# Editing a minibinder against aspartate kinase

The binder covered a patch of aspartate kinase from a Planctomycetia bacterium, made up of one face of a helix, the loop after it and a neighbouring strand. This surface mixed hydrophobic side chains with glutamates and exposed backbone.

Target sequence: MEKPLITGVTYDTNQVKISIFELEDKPGIAASLFRKFAENDINIDLIVQNVSEKNQASISVTIKNEDLSVVKRVLDELDQKHVEIDTDISKISIVGAGMQTHPGVAARMFELLAEKQINIEMISTSPIRISCVIRKTNAREAVKVLHQGFDID

Starting binder, 88 residues: SPGNYLSKQSILLILAFLANQALAYPGPLSPEDQEELIRMDRLLAGRTSDPELKRIYRKYARKLEENPKDFKKVIREQIRELREFRAQ

Co-folded model of the target and the binder:
Amino acid sequence: MEKPLITGVTYDTNQVKISIFELEDKPGIAASLFRKFAENDINIDLIVQNVSEKNQASISVTIKNEDLSVVKRVLDELDQKHVEIDTDISKISIVGAGMQTHPGVAARMFELLAEKQINIEMISTSPIRISCVIRKTNAREAVKVLHQGFDID
Amino acid sequence: SPGNYLSKQSILLILAFLANQALAYPGPLSPEDQEELIRMDRLLAGRTSDPELKRIYRKYARKLEENPKDFKKVIREQIRELREFRAQ
């Protein structure tokens, strides 16, 4: 069907971005981190791992606000020194069918956000959802532009 | 029109995501999906203040438009050139 695959737009402002920089690019480092988070019942919503041109890895994750104090304790226990905590984010998602297999849908989402000068900091998908992490102050405009642009009723 | 720029990180993230999604798609991309990806390259070229990024996005918008049967091959070339840009 050529008509829109998108059935909804959601947002979630109960999100904190945690970025851990200057990780050693070793197979066990990320697994150790996430095992500790799981041991403390911390739910990670989005995960993005980047490797810079300097062979340093970074990981960004999002968590719920209520988990921040536990995450800080875990990171301190693991002696992670290059951590950025950002509470001024929102997760904006479009929901529909075939989200992972239709690059034109993702392109349209990003076009609509770009037209409003909204920077995207993280992107995640599932079969039914494309999610973008953006500045919290842009959340309402993002919802509006996506709702209009995908003609959601 | 607002001539504001997106951050370099946002622009590179958008392309990396779309390119990987397109390469993972089984089979040929539809003409509609191809058109959207071409328009995205042109849009991102207009949203960066970095002249080398602008050149790269304009180059590949043209190459993608000119090569619909080799679309994924051109996407891989674009990823390589952007990776080289980031390495500098």

All structures and effects on binding described here were computed, and none was measured. Each variant was built from the best design so far, called the parent sequence, and compared with it.

## The strand and the helix face

The first variant changed proline 2 to threonine and phenylalanine 17 to leucine. After these edits, the binder likely bound far more loosely. Pro2, in the binder's opening loop, had made no steady contact, whereas Phe17, in its first helix, had rested against the target's Ala106, Phe110, Ile123 and Thr125. The variant could not be placed reliably, so its contacts could not be read. Both edits were dropped.

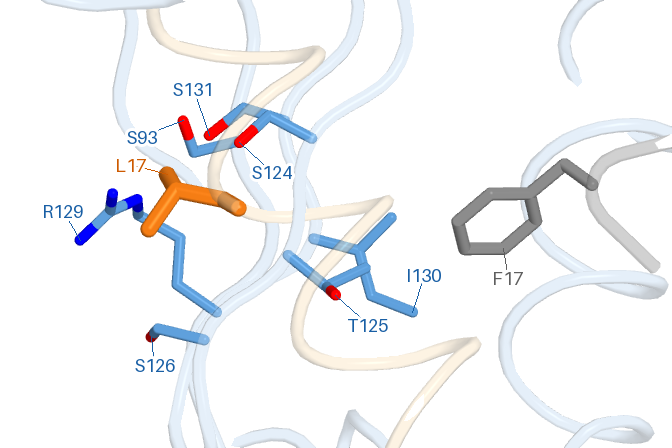
Phenylalanine 17 to leucine, laid onto the parent's pose, with the old side chain gray, the new one orange and target residues, including Ser124, Thr125 and Ile130, blue. In every panel, a dashed line is a polar contact in that particular model; the text follows the consensus of the predictions, so the two can differ.

Changing aspartate 33 to glutamate and leucine 43 to phenylalanine, both in the binder's second helix, likely favored complex formation. Phe43 kept the leucine's contacts with the target's Glu111 and Ala114 and also reached Glu115, perhaps because a ring covers more of the helix face. Glu33 only grazed the target's Pro103 and lacked the aspartate's hydrogen bond to the Gly104 backbone. Elsewhere, the binder's Gly3 gained a backbone hydrogen bond to the target's Gln117, while binder residues Tyr25, Leu29 and Glu36 lost packing. Neither edit could be credited alone, and both entered the parent sequence.

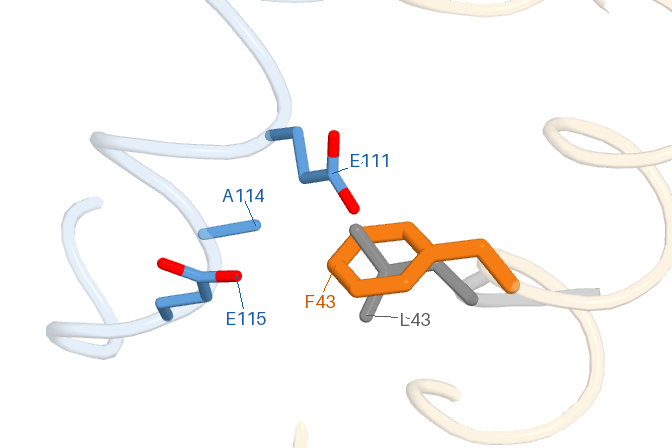
Leucine 43 to phenylalanine, with the target's Glu111, Ala114 and Glu115.

Binding was next evaluated for glutamate 36 to valine, which was predicted to help. In the same helix, Glu36 had only skimmed the target's Gly104 and Ala107, whereas valine settled against Gly104. The binder's Met40 gained contact with the target's Glu111, though its Phe17 and Leu18 lost Ala106. A compact hydrophobic group plausibly suited the exposed glycine, and the edit removed a negative charge that had lain near Glu111 in the starting design. Val36 was carried forward.

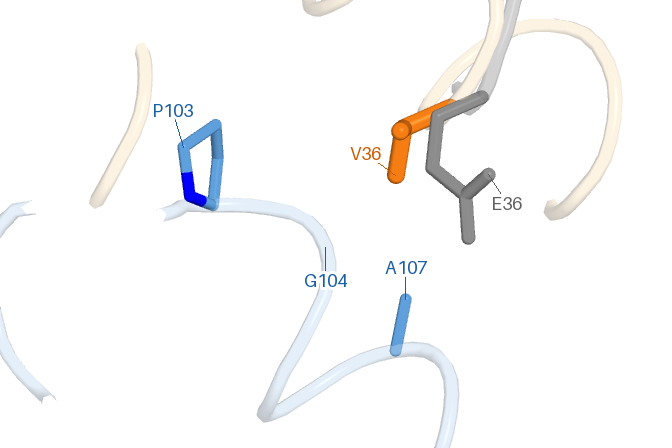
Glutamate 36 to valine, with the target's Pro103, Gly104 and Ala107.

## The edges of the site

Computationally, the binder carrying asparagine 4 to aspartate and serine 7 to methionine, both in the opening loop, bound very unfavorably compared with the parent sequence. Position 4 brushed the target's Gln117 either way. Met7 kept a backbone hydrogen bond to the target's Asn119, but replaced the serine's side-chain bond with simple packing. Losing that polar partner may have mattered, although the new charge at position 4 could also have been responsible.

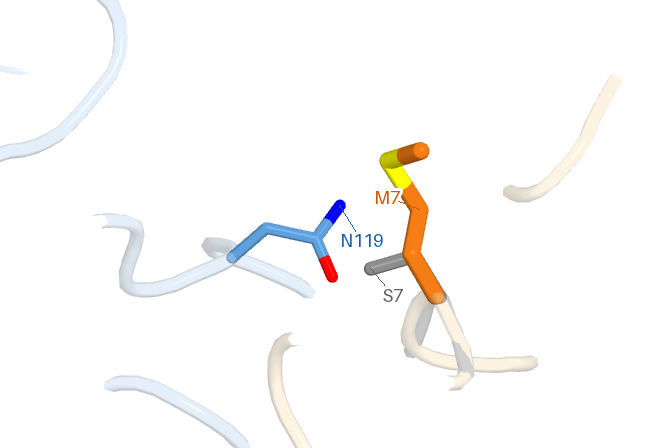
Serine 7 to methionine, with the target's Asn119.

Following arginine 86 to glutamate, the modelled complex showed essentially unchanged binding. This residue, in the binder's fourth helix, went from no steady contact to a glancing one with the target's Glu53. It was probably too peripheral for its charge to matter, and the parent sequence stood.

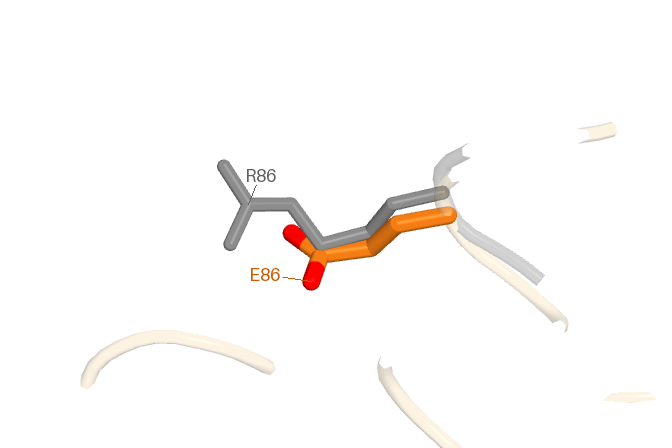
Arginine 86 to glutamate, with no target residue close enough to be drawn.

After glutamate 33 to leucine and arginine 47 to lysine, the binder likely bound much more weakly. The pose shifted, and position 33 left the target's Pro103 for Pro27. Arg47, in the second helix, had lightly touched the target's Ala114 and Glu115, but lysine made no lasting contact. The binder's Gly3, Val36 and Met40 also lost interactions. Leucine may have drawn the binder toward another hydrophobic spot, but the edits were not tested separately.

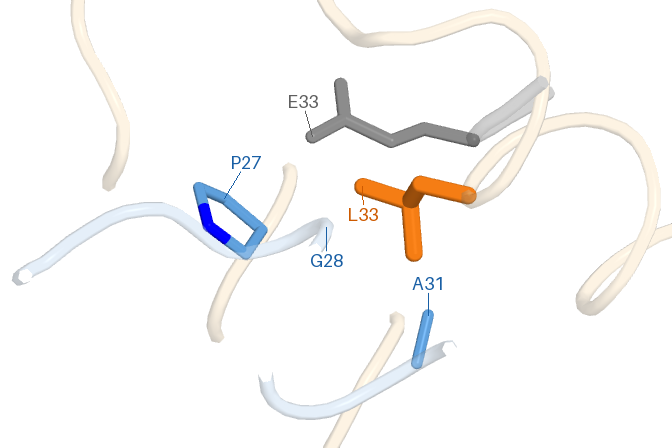
Glutamate 33 to leucine, with the old binder laid onto the new pose near the target's Pro27, Gly28 and Ala31.

## Along the binder's first helix

Phenylalanine 17 to leucine, this time alone, likely disfavored complex formation strongly. Leucine reached the same target residues, Phe110, Ile123 and Thr125, and the binder even gained hydrogen bonds through Gln9 and Ser10, so the contacts did not explain the loss. One inference was that a broad aromatic ring filled this hydrophobic site better than a smaller, branched side chain.

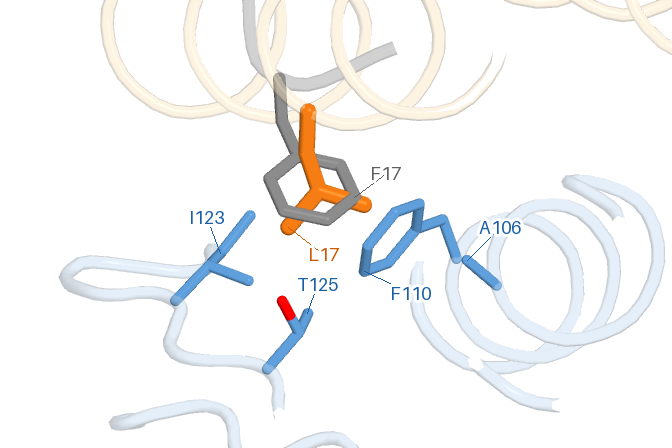
Phenylalanine 17 to leucine, with the target's Ala106, Phe110, Ile123 and Thr125.

Binding was evaluated for serine 10 to alanine, which hurt it greatly in the prediction. Alanine still lay against the target's Asn119, but the hydrogen bond to the backbone of Ile120 was gone. Because the edit removed only a hydroxyl, that bond appeared to be an important anchor.

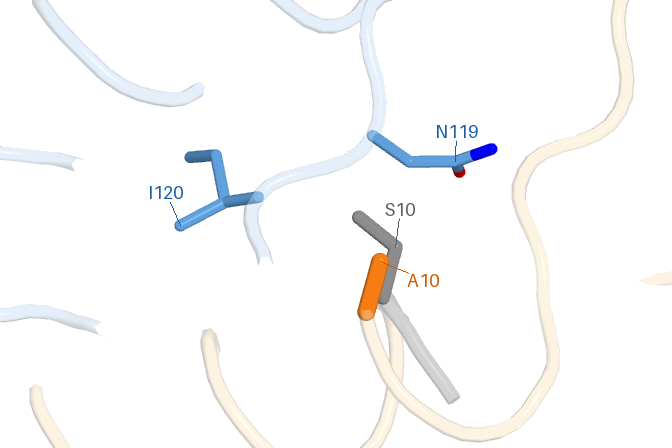
Serine 10 to alanine, with the target's Asn119 and Ile120.

Computationally, the binder carrying tyrosine 5 to histidine and phenylalanine 17 to arginine fared far worse than the parent sequence. Position 5, in the opening loop, stayed in faint contact with the target's Gln117. Arg17 still met the target's Phe110 and Ile123 and bonded to the Ile123 backbone, but lost Thr125. The binder's Gln21 gained hydrogen bonds, while its Ser7 lost one. A charge probably suited this hydrophobic site poorly, though the histidine's share was unknown.

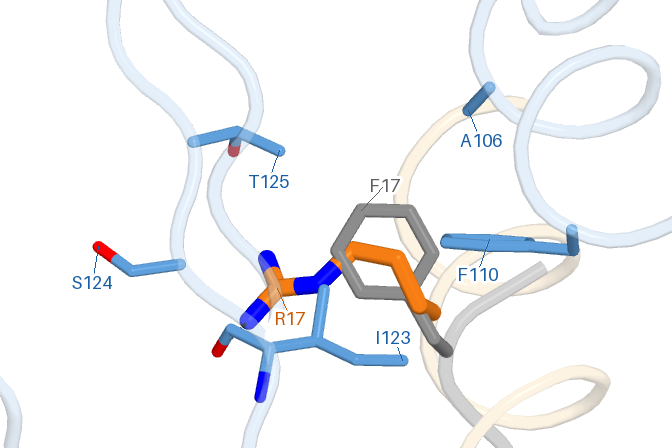
Phenylalanine 17 to arginine, with target residues including Phe110, Ile123 and Thr125.

Following glutamine 21 to methionine and arginine 86 to tryptophan, the complex showed about the same predicted binding. Met21 lay more fully against the target's Pro103 than glutamine had, and Trp86 stayed clear of the target. The added hydrophobic contact brought no evident benefit, and neither edit was kept.

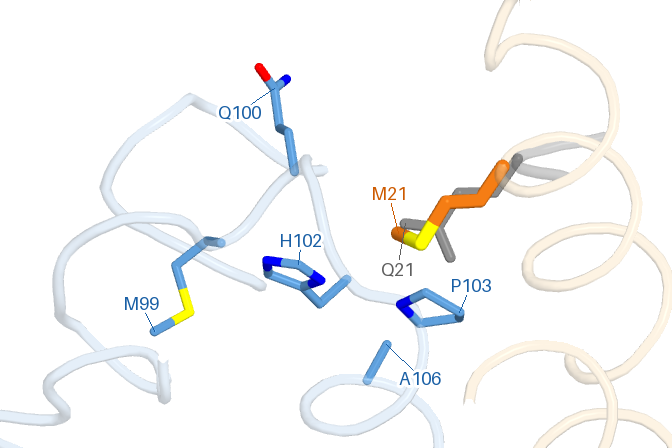
Glutamine 21 to methionine, with target residues including Met99, Pro103 and Ala106.

## The opening loop and the two helices

After glycine 3 to threonine, the binder likely bound as before. Its hydrogen bond to the target's Gln117 persisted, presumably because it came from the binder's backbone, which threonine could supply equally well. The parent sequence kept its glycine.

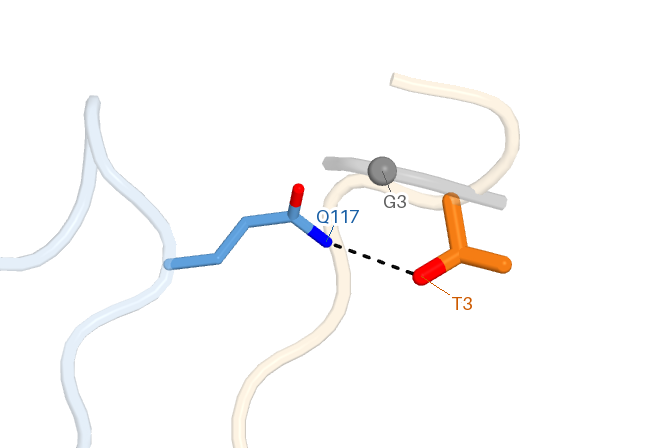
Glycine 3 to threonine, with the target's Gln117.

Leucine 6 to glycine likely disfavored complex formation by a wide margin. The leucine had nestled among the target's Ala114, Gln117 and Asn119, where the helix runs into the loop. Without it, no dependable binding arrangement emerged. Glycine removes a hydrophobic side chain and makes the backbone more flexible, and either effect could have unseated the binder's loop.

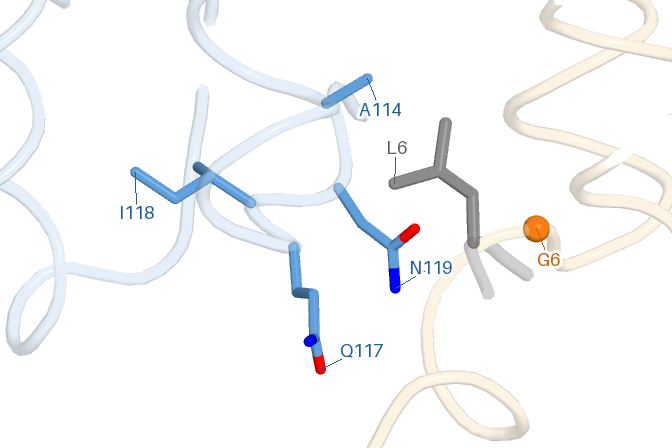
Leucine 6 to glycine, with the target's Ala114, Gln117, Ile118 and Asn119.

Binding was evaluated for phenylalanine 43 to alanine, which was predicted to hurt. The ring had covered the target's Glu111 and Ala114, while alanine held no steady contact, and the binder's Val36 lost touch with Gly104. New packing by binder residues Phe17, Leu18 and Met40 did not compensate. Position 43 apparently needed enough bulk to reach the target helix.

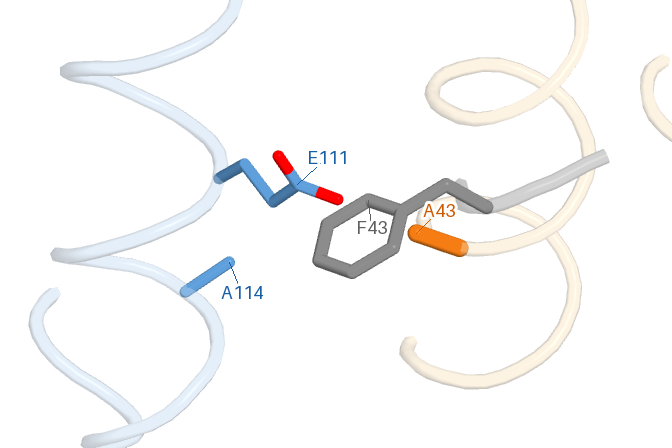
Phenylalanine 43 to alanine, with the target's Glu111 and Ala114.

Computationally, the binder carrying leucine 6 to phenylalanine and phenylalanine 17 to proline bound far less favorably than the parent sequence. Its position on the target was too uncertain to assign contacts. Proline removed the ring that had met the target's Phe110, Ile123 and Thr125, and it tends to break helices. That could have been enough, leaving open whether position 6 could accept phenylalanine.

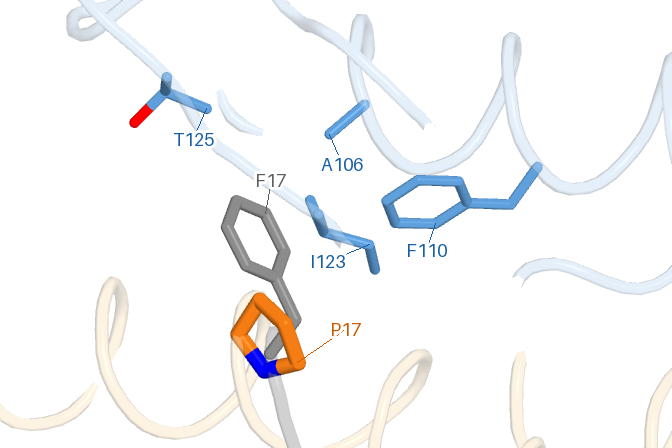
Phenylalanine 17 to proline, laid onto the parent's pose, with the target's Ala106, Phe110, Ile123 and Thr125.

Following glutamate 33 to phenylalanine and alanine 87 to threonine, the modelled complex showed severely impaired binding. Phe33 touched the target's Pro103 as glutamate had, while position 87, in the fourth helix, lost a marginal contact with the target's Glu53. These small differences did not account for the result. Both variants with a hydrophobic residue at 33 fared badly, but each carried a second edit.

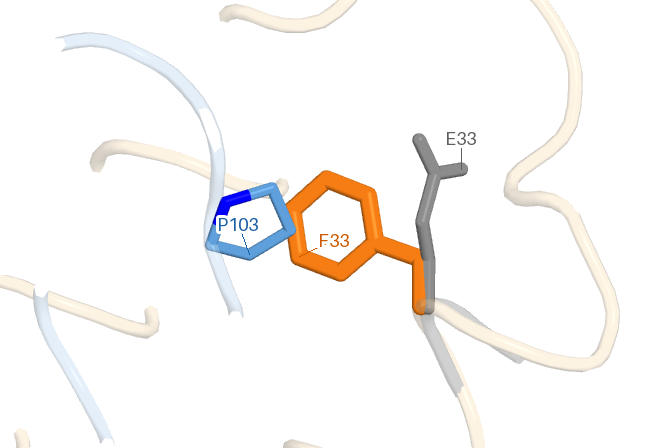
Glutamate 33 to phenylalanine, with the target's Pro103.

## What the target wants from a binder

The best design carried aspartate 33 to glutamate, glutamate 36 to valine and leucine 43 to phenylalanine, and was predicted to bind far better than the starting binder.

Final sequence: SPGNYLSKQSILLILAFLANQALAYPGPLSPEEQEVLIRMDRFLAGRTSDPELKRIYRKYARKLEENPKDFKKVIREQIRELREFRAQ

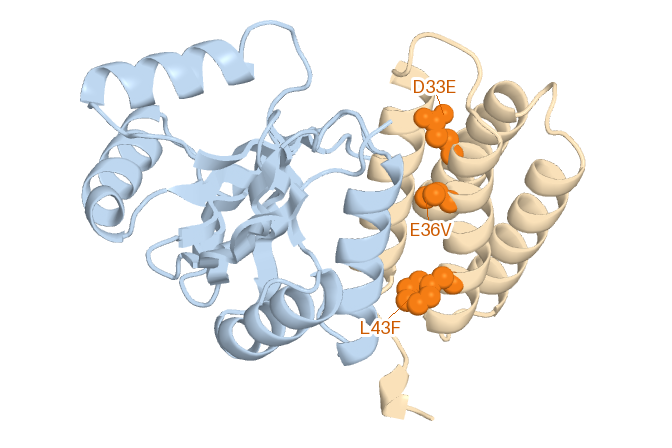
The final complex, with the target pale blue, the binder pale orange and the side chains that differ from the start as orange spheres.

The predictions favored a hydrophobic center with polar anchors beside it. On the binder, that meant an aromatic ring at 17 against the target's Phe110, Ile123 and Thr125, and leucine at 6 by Ala114 and Gln117. It also meant a small hydrogen-bonding side chain at 10 for the Ile120 backbone, and possibly another at 7 for Asn119. Along the target helix, they favored a compact, uncharged residue at 36 over Gly104 and a bulky one at 43 over Glu111 and Ala114.

The binder's Leu13, Ile14, Leu18 and Met40 added packing and its Arg39 formed a salt bridge with the target's Glu111, but none was varied. Positions 3, 21 and 86 tolerated the edits tried, without predicted gain. The predictions argued against shrinking the side chains at 6, 17 or 43, removing the hydroxyl at 10 and, less certainly, placing a charge or proline at 17 or a hydrophobic residue at 33.